Reading a minibinder interface on adenosylmethionine decarboxylase

A histidine, whose ring can both pack against carbon atoms and form hydrogen bonds, marks this site on adenosylmethionine decarboxylase from Bacteroidota. It sits in a helix next to a threonine, and the wider site includes acidic side chains and a lysine. A 93-residue minibinder is modelled against this surface.

Target sequence: MNYTPGLHVLAEISTDATHLLADYAPLRQFYAERIGAYGLQAVGEVFHPFEGGGFTGVICLTESHLAVHTWPEFGLLTFDVYLSNFRRVNDGKARHLLEDTLSFFKATRYTSHEVRR

Starting binder: GVSEELRARVLARLFAALPESFKELVVGEDGEEDEGKISRAEYEAAATAIVDDGVERKKERTGLEDEELEITEEEMLNLVVTLKAYLARMRNQ

Here is the predicted structure of the unmutated complex.
Amino acid sequence: MNYTPGLHVLAEISTDATHLLADYAPLRQFYAERIGAYGLQAVGEVFHPFEGGGFTGVICLTESHLAVHTWPEFGLLTFDVYLSNFRRVNDGKARHLLEDTLSFFKATRYTSHEVRR
Amino acid sequence: GVSEELRARVLARLFAALPESFKELVVGEDGEEDEGKISRAEYEAAATAIVDDGVERKKERTGLEDEELEITEEEMLNLVVTLKAYLARMRNQ
């Protein structure tokens, strides 16, 4: 069996709804639901709030990860998701997680990149 | 542009919405040198810049004139969150 590269989707996302960038609890609940809906499995997570607002969130998935870093003072977050393609192709789920994230944060614009690895 | 009347109205709401306990923690008293706090002038300048930016962005998004433009409660919350984050960053310089 040959190794099939996974898809790493990276994005810089802007939003006017900066209150969504301050409190991680709604995002944590949102991702738990979406991860479940896609048949993915979270095996651990860390969400860390910073003084004054903003947070870092990292979710460890089986063979994979999702991370978010927010900057309310810039109306900005960085997002990345890597999903392995070991047992099945997960590229669509990775792209859908970006779309879900854009929707959750009410994105006004974004840039994204895809990397095979 | 943002008219002075609209700016003043939105600023008054923003100043009232920012928790007093937060202001006491990060903003120095007028005329005081207080290590680890920002000056009253810096606080007011930051708030003004954030209001002007938020109003300008809403005007661009909606096409409304200053007389027609209202800042919703959610939009005010966004201004509060942005200002708090900005002040926390300034304080740590």

Every structure and every effect described here is computed, with nothing measured in a lab. Each candidate is compared with the parent, meaning the best design so far.

At the start, the binder's fourth helix makes most of the contacts. Its Glu74, Leu77, Asn78 and Val81 gather around target His19, while Ala85, Arg89 and Arg91 reach the region of target Glu73 and Glu51. From the third helix, Arg57 and Arg61 form salt bridges with target Asp16.

What happens when L77A shortens a leucine in the fourth helix?

Prediction: The candidate underperforms in silico by a wide margin. Binder Leu77 rests against target His19 in the parent, but with alanine the binder cannot be placed reliably. A methyl group is probably too short to cover the ring.

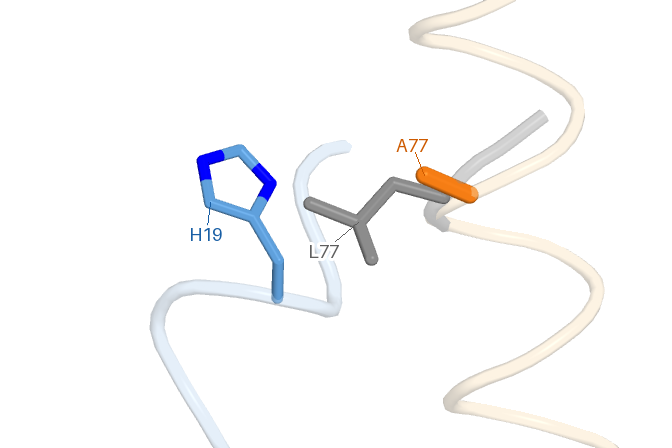
L77A beside target His19, with the old side chain in gray, the new one in orange and the target in blue. Here and below, any dashes link polar atoms that lie close in one sampled model; the text follows the consensus of the predictions, so the two can differ.

How does E74Y, an aromatic ring in place of an acid on the same helix, fare?

Prediction: The effect is strongly negative. Binder Glu74 lies against target His19 and forms a salt bridge with target Lys106. Tyrosine lacks the charge for that pairing, which may be why no dependable binding arrangement emerges.

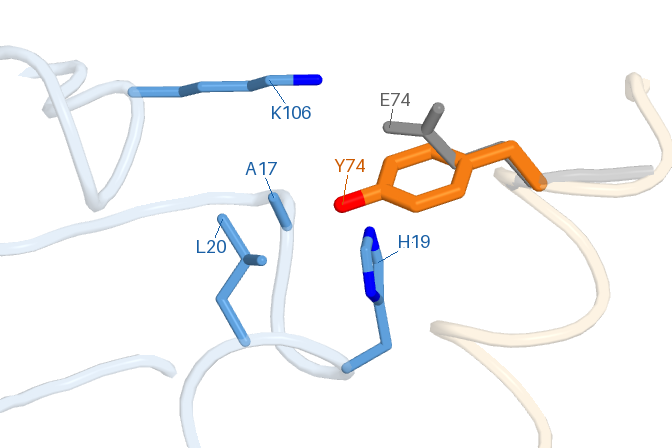
E74Y laid onto the parent's pose, with target Ala17, His19, Leu20 and Lys106.

What does G54Y do in the third helix?

Prediction: This candidate outperforms the parent in silico. Binder Gly54 has no lasting contact with the target, whereas tyrosine reaches target Asp16 in a loop. The ring plausibly adds packing surface, and replacing a flexible glycine may also steady the helix. G54Y is carried forward.

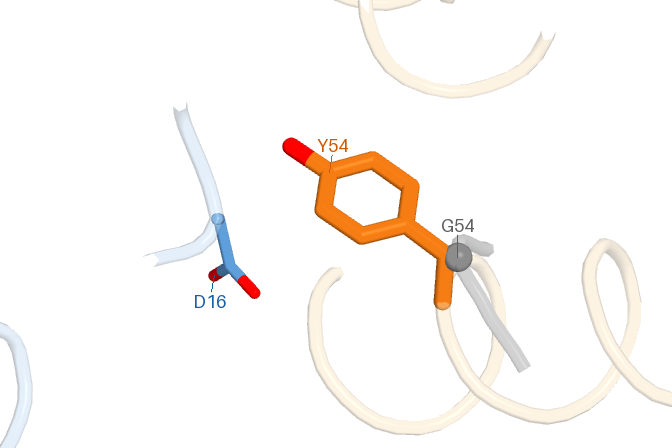
G54Y with target Asp16.

How does N78T, one polar side chain for another, affect the fourth helix?

Prediction: The mutation is very harmful in the model. Binder Asn78 hydrogen-bonds to the backbone of target Asp16, Thr18 and His19 and also touches Ala17. With threonine, the binder's placement becomes uncertain. Backbone hydrogen bonds demand precise geometry, and a short, branched alcohol probably cannot reproduce that of the amide.

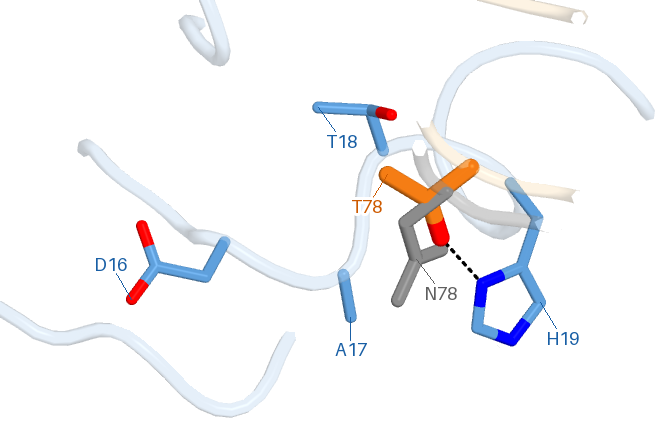
N78T with target Asp16, Ala17, Thr18 and His19.

What follows when V81L adds a carbon one turn further along?

Prediction: The candidate badly underperforms in silico. Binder Val81 nestles against target Thr18 and His19, and the leucine version finds no convincing position. Both residues are hydrophobic, so shape is the likely issue: leucine may be too long for the space.

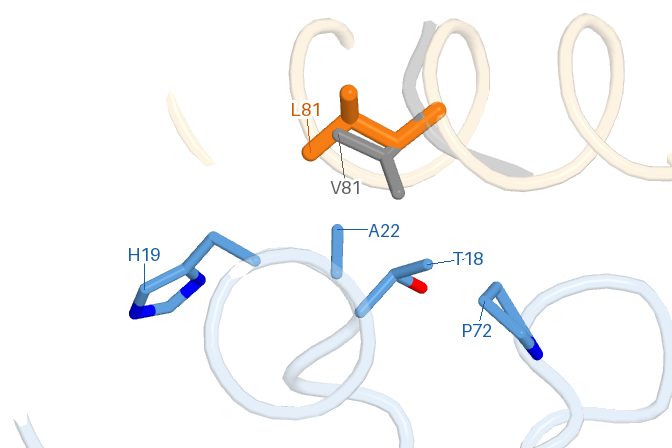
V81L with target Thr18, His19, Ala22 and Pro72.

What is the effect of R91K, near the end of the fourth helix?

Prediction: It is about neutral, and the parent stays. Binder Arg91 forms a salt bridge with target Glu51, while lysine keeps no regular contact. This pairing at the edge of the interface seems to contribute little.

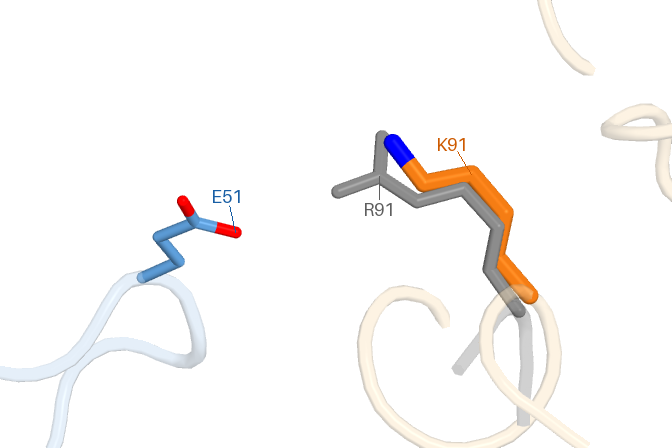
R91K with target Glu51.

And M90L, one position earlier?

Prediction: The swap is expected to be harmless, but brings no gain and is not kept. Neither methionine nor leucine at binder position 90 engages the target consistently, which fits the unchanged result.

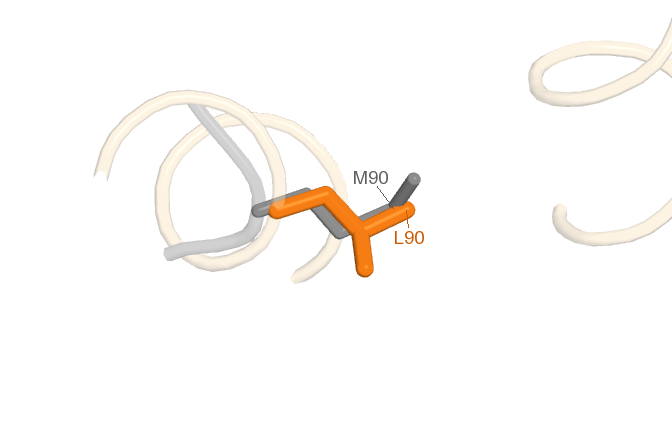
M90L, with no target residue close enough to be drawn.

How does the fourth helix respond to R89K?

Prediction: The candidate performs on a par with the parent, which is retained. Like binder Arg89, lysine lies against target Glu73 and forms a salt bridge with it. It also adds a hydrogen bond to the backbone of target Gly53, without evident benefit. Either positive side chain appears to serve.

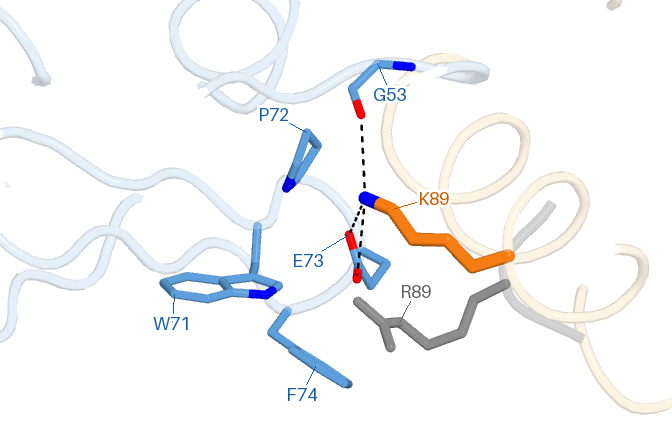
R89K with target Gly53, Trp71, Pro72, Glu73 and Phe74.

What comes of A88V, which enlarges a side chain facing a target loop?

Prediction: The effect is positive. Binder Ala88 touches only target Gly52, while valine reaches Glu51 as well. Glycine leaves the loop backbone accessible, and a compact branched group probably covers it more fully. A88V joins G54Y in the parent.

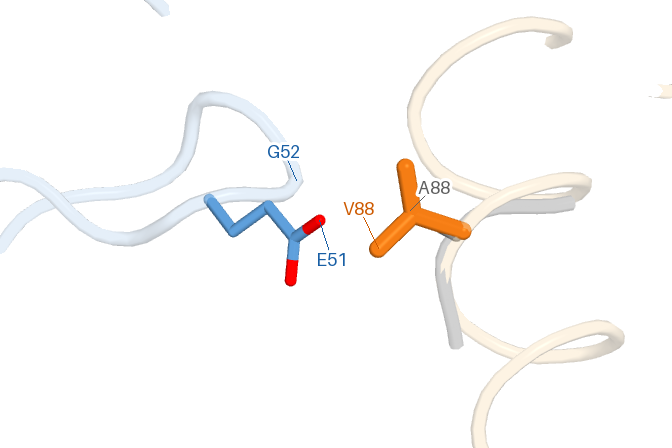
A88V with target Glu51 and Gly52.

What if R61L in the third helix is paired with E74D in the fourth?

Prediction: Together they are very harmful in silico. Binder Arg61 only grazes target Asp16 in this parent, and leucine loses that contact. Aspartate at binder position 74 keeps the charge but loses both target His19 and Lys106, presumably because it is a carbon shorter. That looks like the greater loss, although this pair cannot separate the two effects.

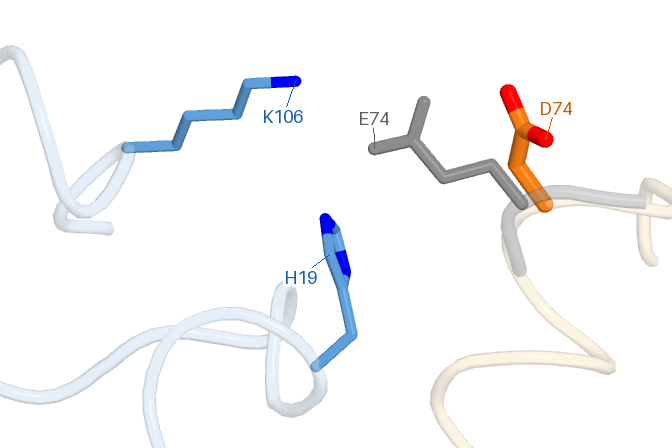
E74D with target His19 and Lys106.

How do G28P in a binder loop and E75D in the fourth helix act together?

Prediction: The pair is helpful in the model, and both mutations enter the parent. Neither position holds a target contact before or after. Elsewhere, binder Val81 gains packing against target Ala22, and binder Asn78 loses its packing against target Asp16 while keeping the hydrogen bond. Proline might stiffen the loop, but the contacts do not clearly explain the gain, and neither mutation can be credited alone.

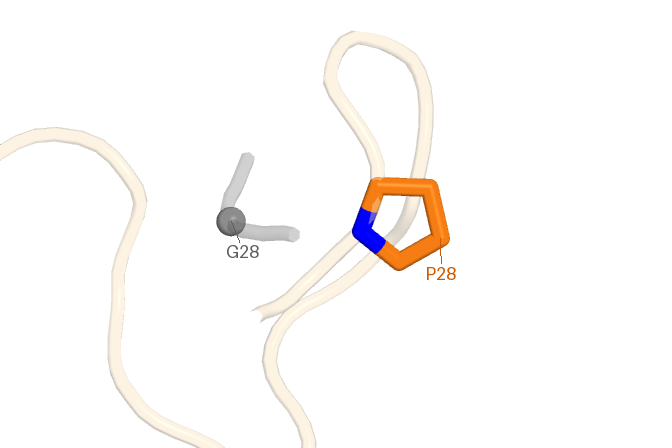
G28P, with the old binder laid onto the new pose and no target residue close enough to be drawn.

What does Y86I change on the fourth helix?

Prediction: The outcome hardly moves, so the parent stands. Binder Tyr86 brushes target Glu73, and isoleucine packs against it more definitely. Extra nonpolar contact with this charged residue seems to be worth little.

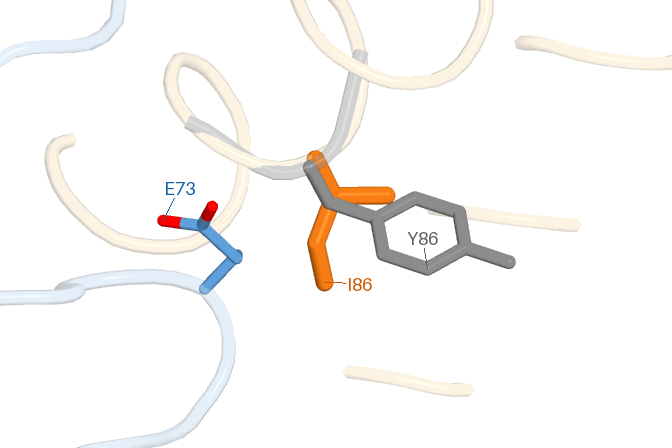
Y86I with target Glu73.

What about Y86V combined with F22Y in the second helix?

Prediction: The combination is harmless in silico but offers no advantage, and it is set aside. Binder Val86 sits against target Glu73, much as isoleucine does. Binder Tyr22 just reaches target Gly52, where phenylalanine has no regular contact. Both additions appear incidental.

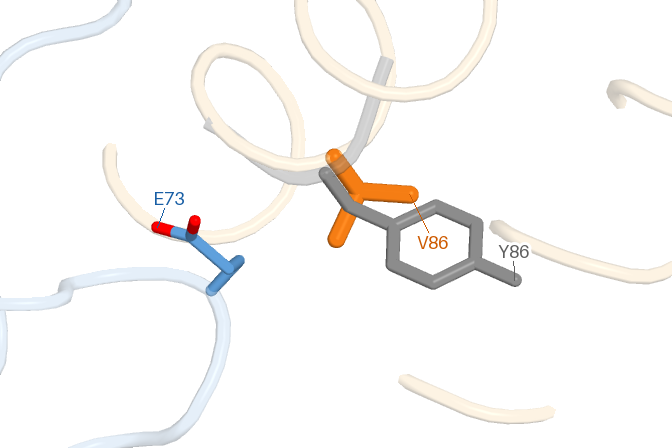
Y86V with target Glu73.

How do two charge-preserving mutations in the fourth helix, E74D and R89K, fare together?

Prediction: Their effect is strongly negative. Binder Glu74 hydrogen-bonds to target His19, packs against it and pairs with target Lys106, and aspartate does none of this. Binder Lys89 keeps the salt bridge to target Glu73 but loses arginine's contact with target Phe74. Since R89K alone is neutral in an earlier parent, E74D is the likelier cause.

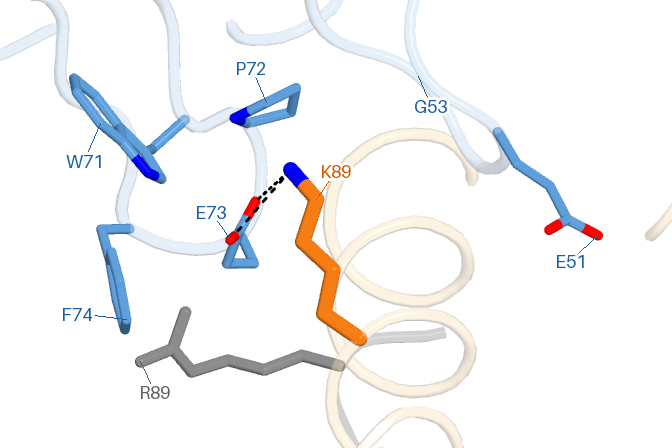
R89K with target Glu51, Gly53, Trp71, Pro72, Glu73 and Phe74.

What happens when E74A and N78D move a negative charge one turn along that helix?

Prediction: The candidate underperforms the parent severely in silico. Binder Ala74 gives up target His19 and Lys106. Binder Asp78 still hydrogen-bonds to target Thr18 and His19 but loses the bond to the Asp16 backbone, and binder Tyr54 loses its contact with Asp16 too. Aspartate lacks the amide's hydrogen-bond donor and may repel that acidic target residue. Either mutation, or both, could account for the drop.

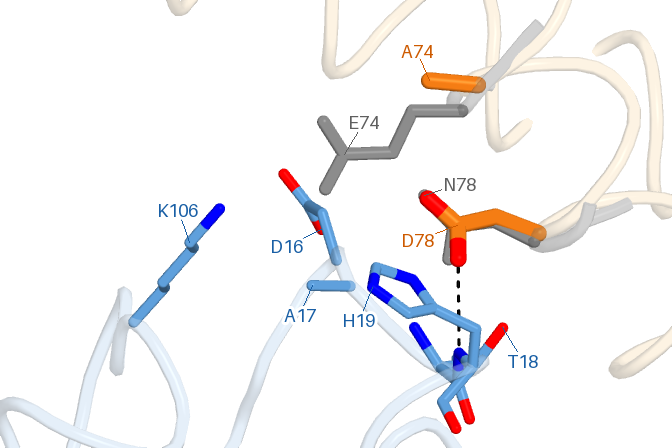
N78D and E74A with target Asp16, Ala17, Thr18, His19 and Lys106.

What do the neighbouring mutations V88S and R89Y do?

Prediction: They are expected to be very harmful, and the parent is kept. Binder Val88 covers target Glu51 and Gly52, while binder Arg89 pairs with target Glu73 and touches Phe74. The candidate has no trustworthy bound position. Serine offers less nonpolar surface and tyrosine removes a positive charge, so both are plausible causes.

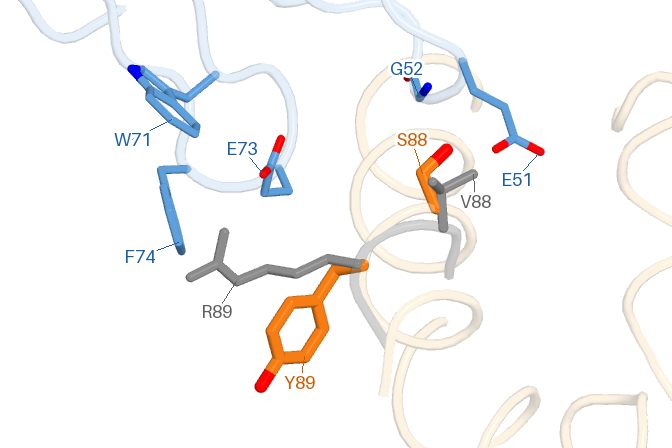
R89Y and V88S laid onto the parent's pose, with target Glu51, Gly52, Trp71, Glu73 and Phe74.

The best design overall carries G28P, G54Y, E75D and A88V. It far outperforms the starting binder in silico, and its interface is predicted with confidence.

Final binder: GVSEELRARVLARLFAALPESFKELVVPEDGEEDEGKISRAEYEAAATAIVDDYVERKKERTGLEDEELEITEEDMLNLVVTLKAYLVRMRNQ

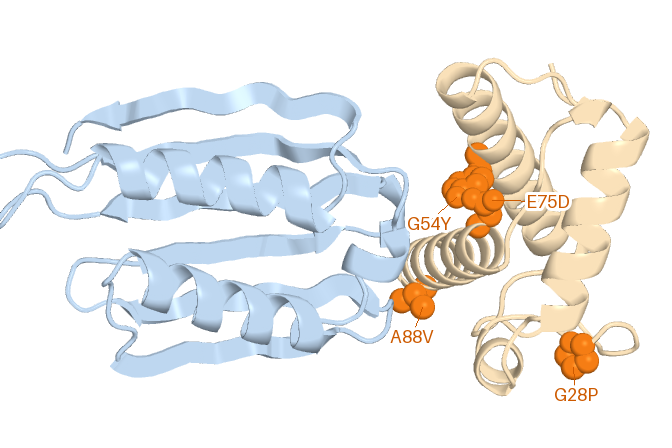
The final complex, with the target in pale blue, the binder in pale orange and side chains that differ from the start as orange spheres.

Above all, the predictions favor a close fit around target His19 and the stretch leading up to it. On the binder, that means glutamate at 74 with the length and charge to reach target Lys106, leucine at 77 to cover the histidine, asparagine at 78 to hydrogen-bond to the target backbone, and a compact valine at 81. Every candidate that alters one of these does far worse, so even conservative swaps are best avoided there.

Around this core, the predictions favor added packing on the target's loops, with binder Tyr54 against Asp16 and binder Val88 against Glu51 and Gly52. They also support keeping a positive side chain at binder position 89, opposite target Glu73, and warn against losing that charge together with the valine. Binder Pro28 and Asp75 are favored as a pair, for reasons that remain unclear, while positions 22, 86, 90 and 91 tolerate the substitutions tried without predicted gain.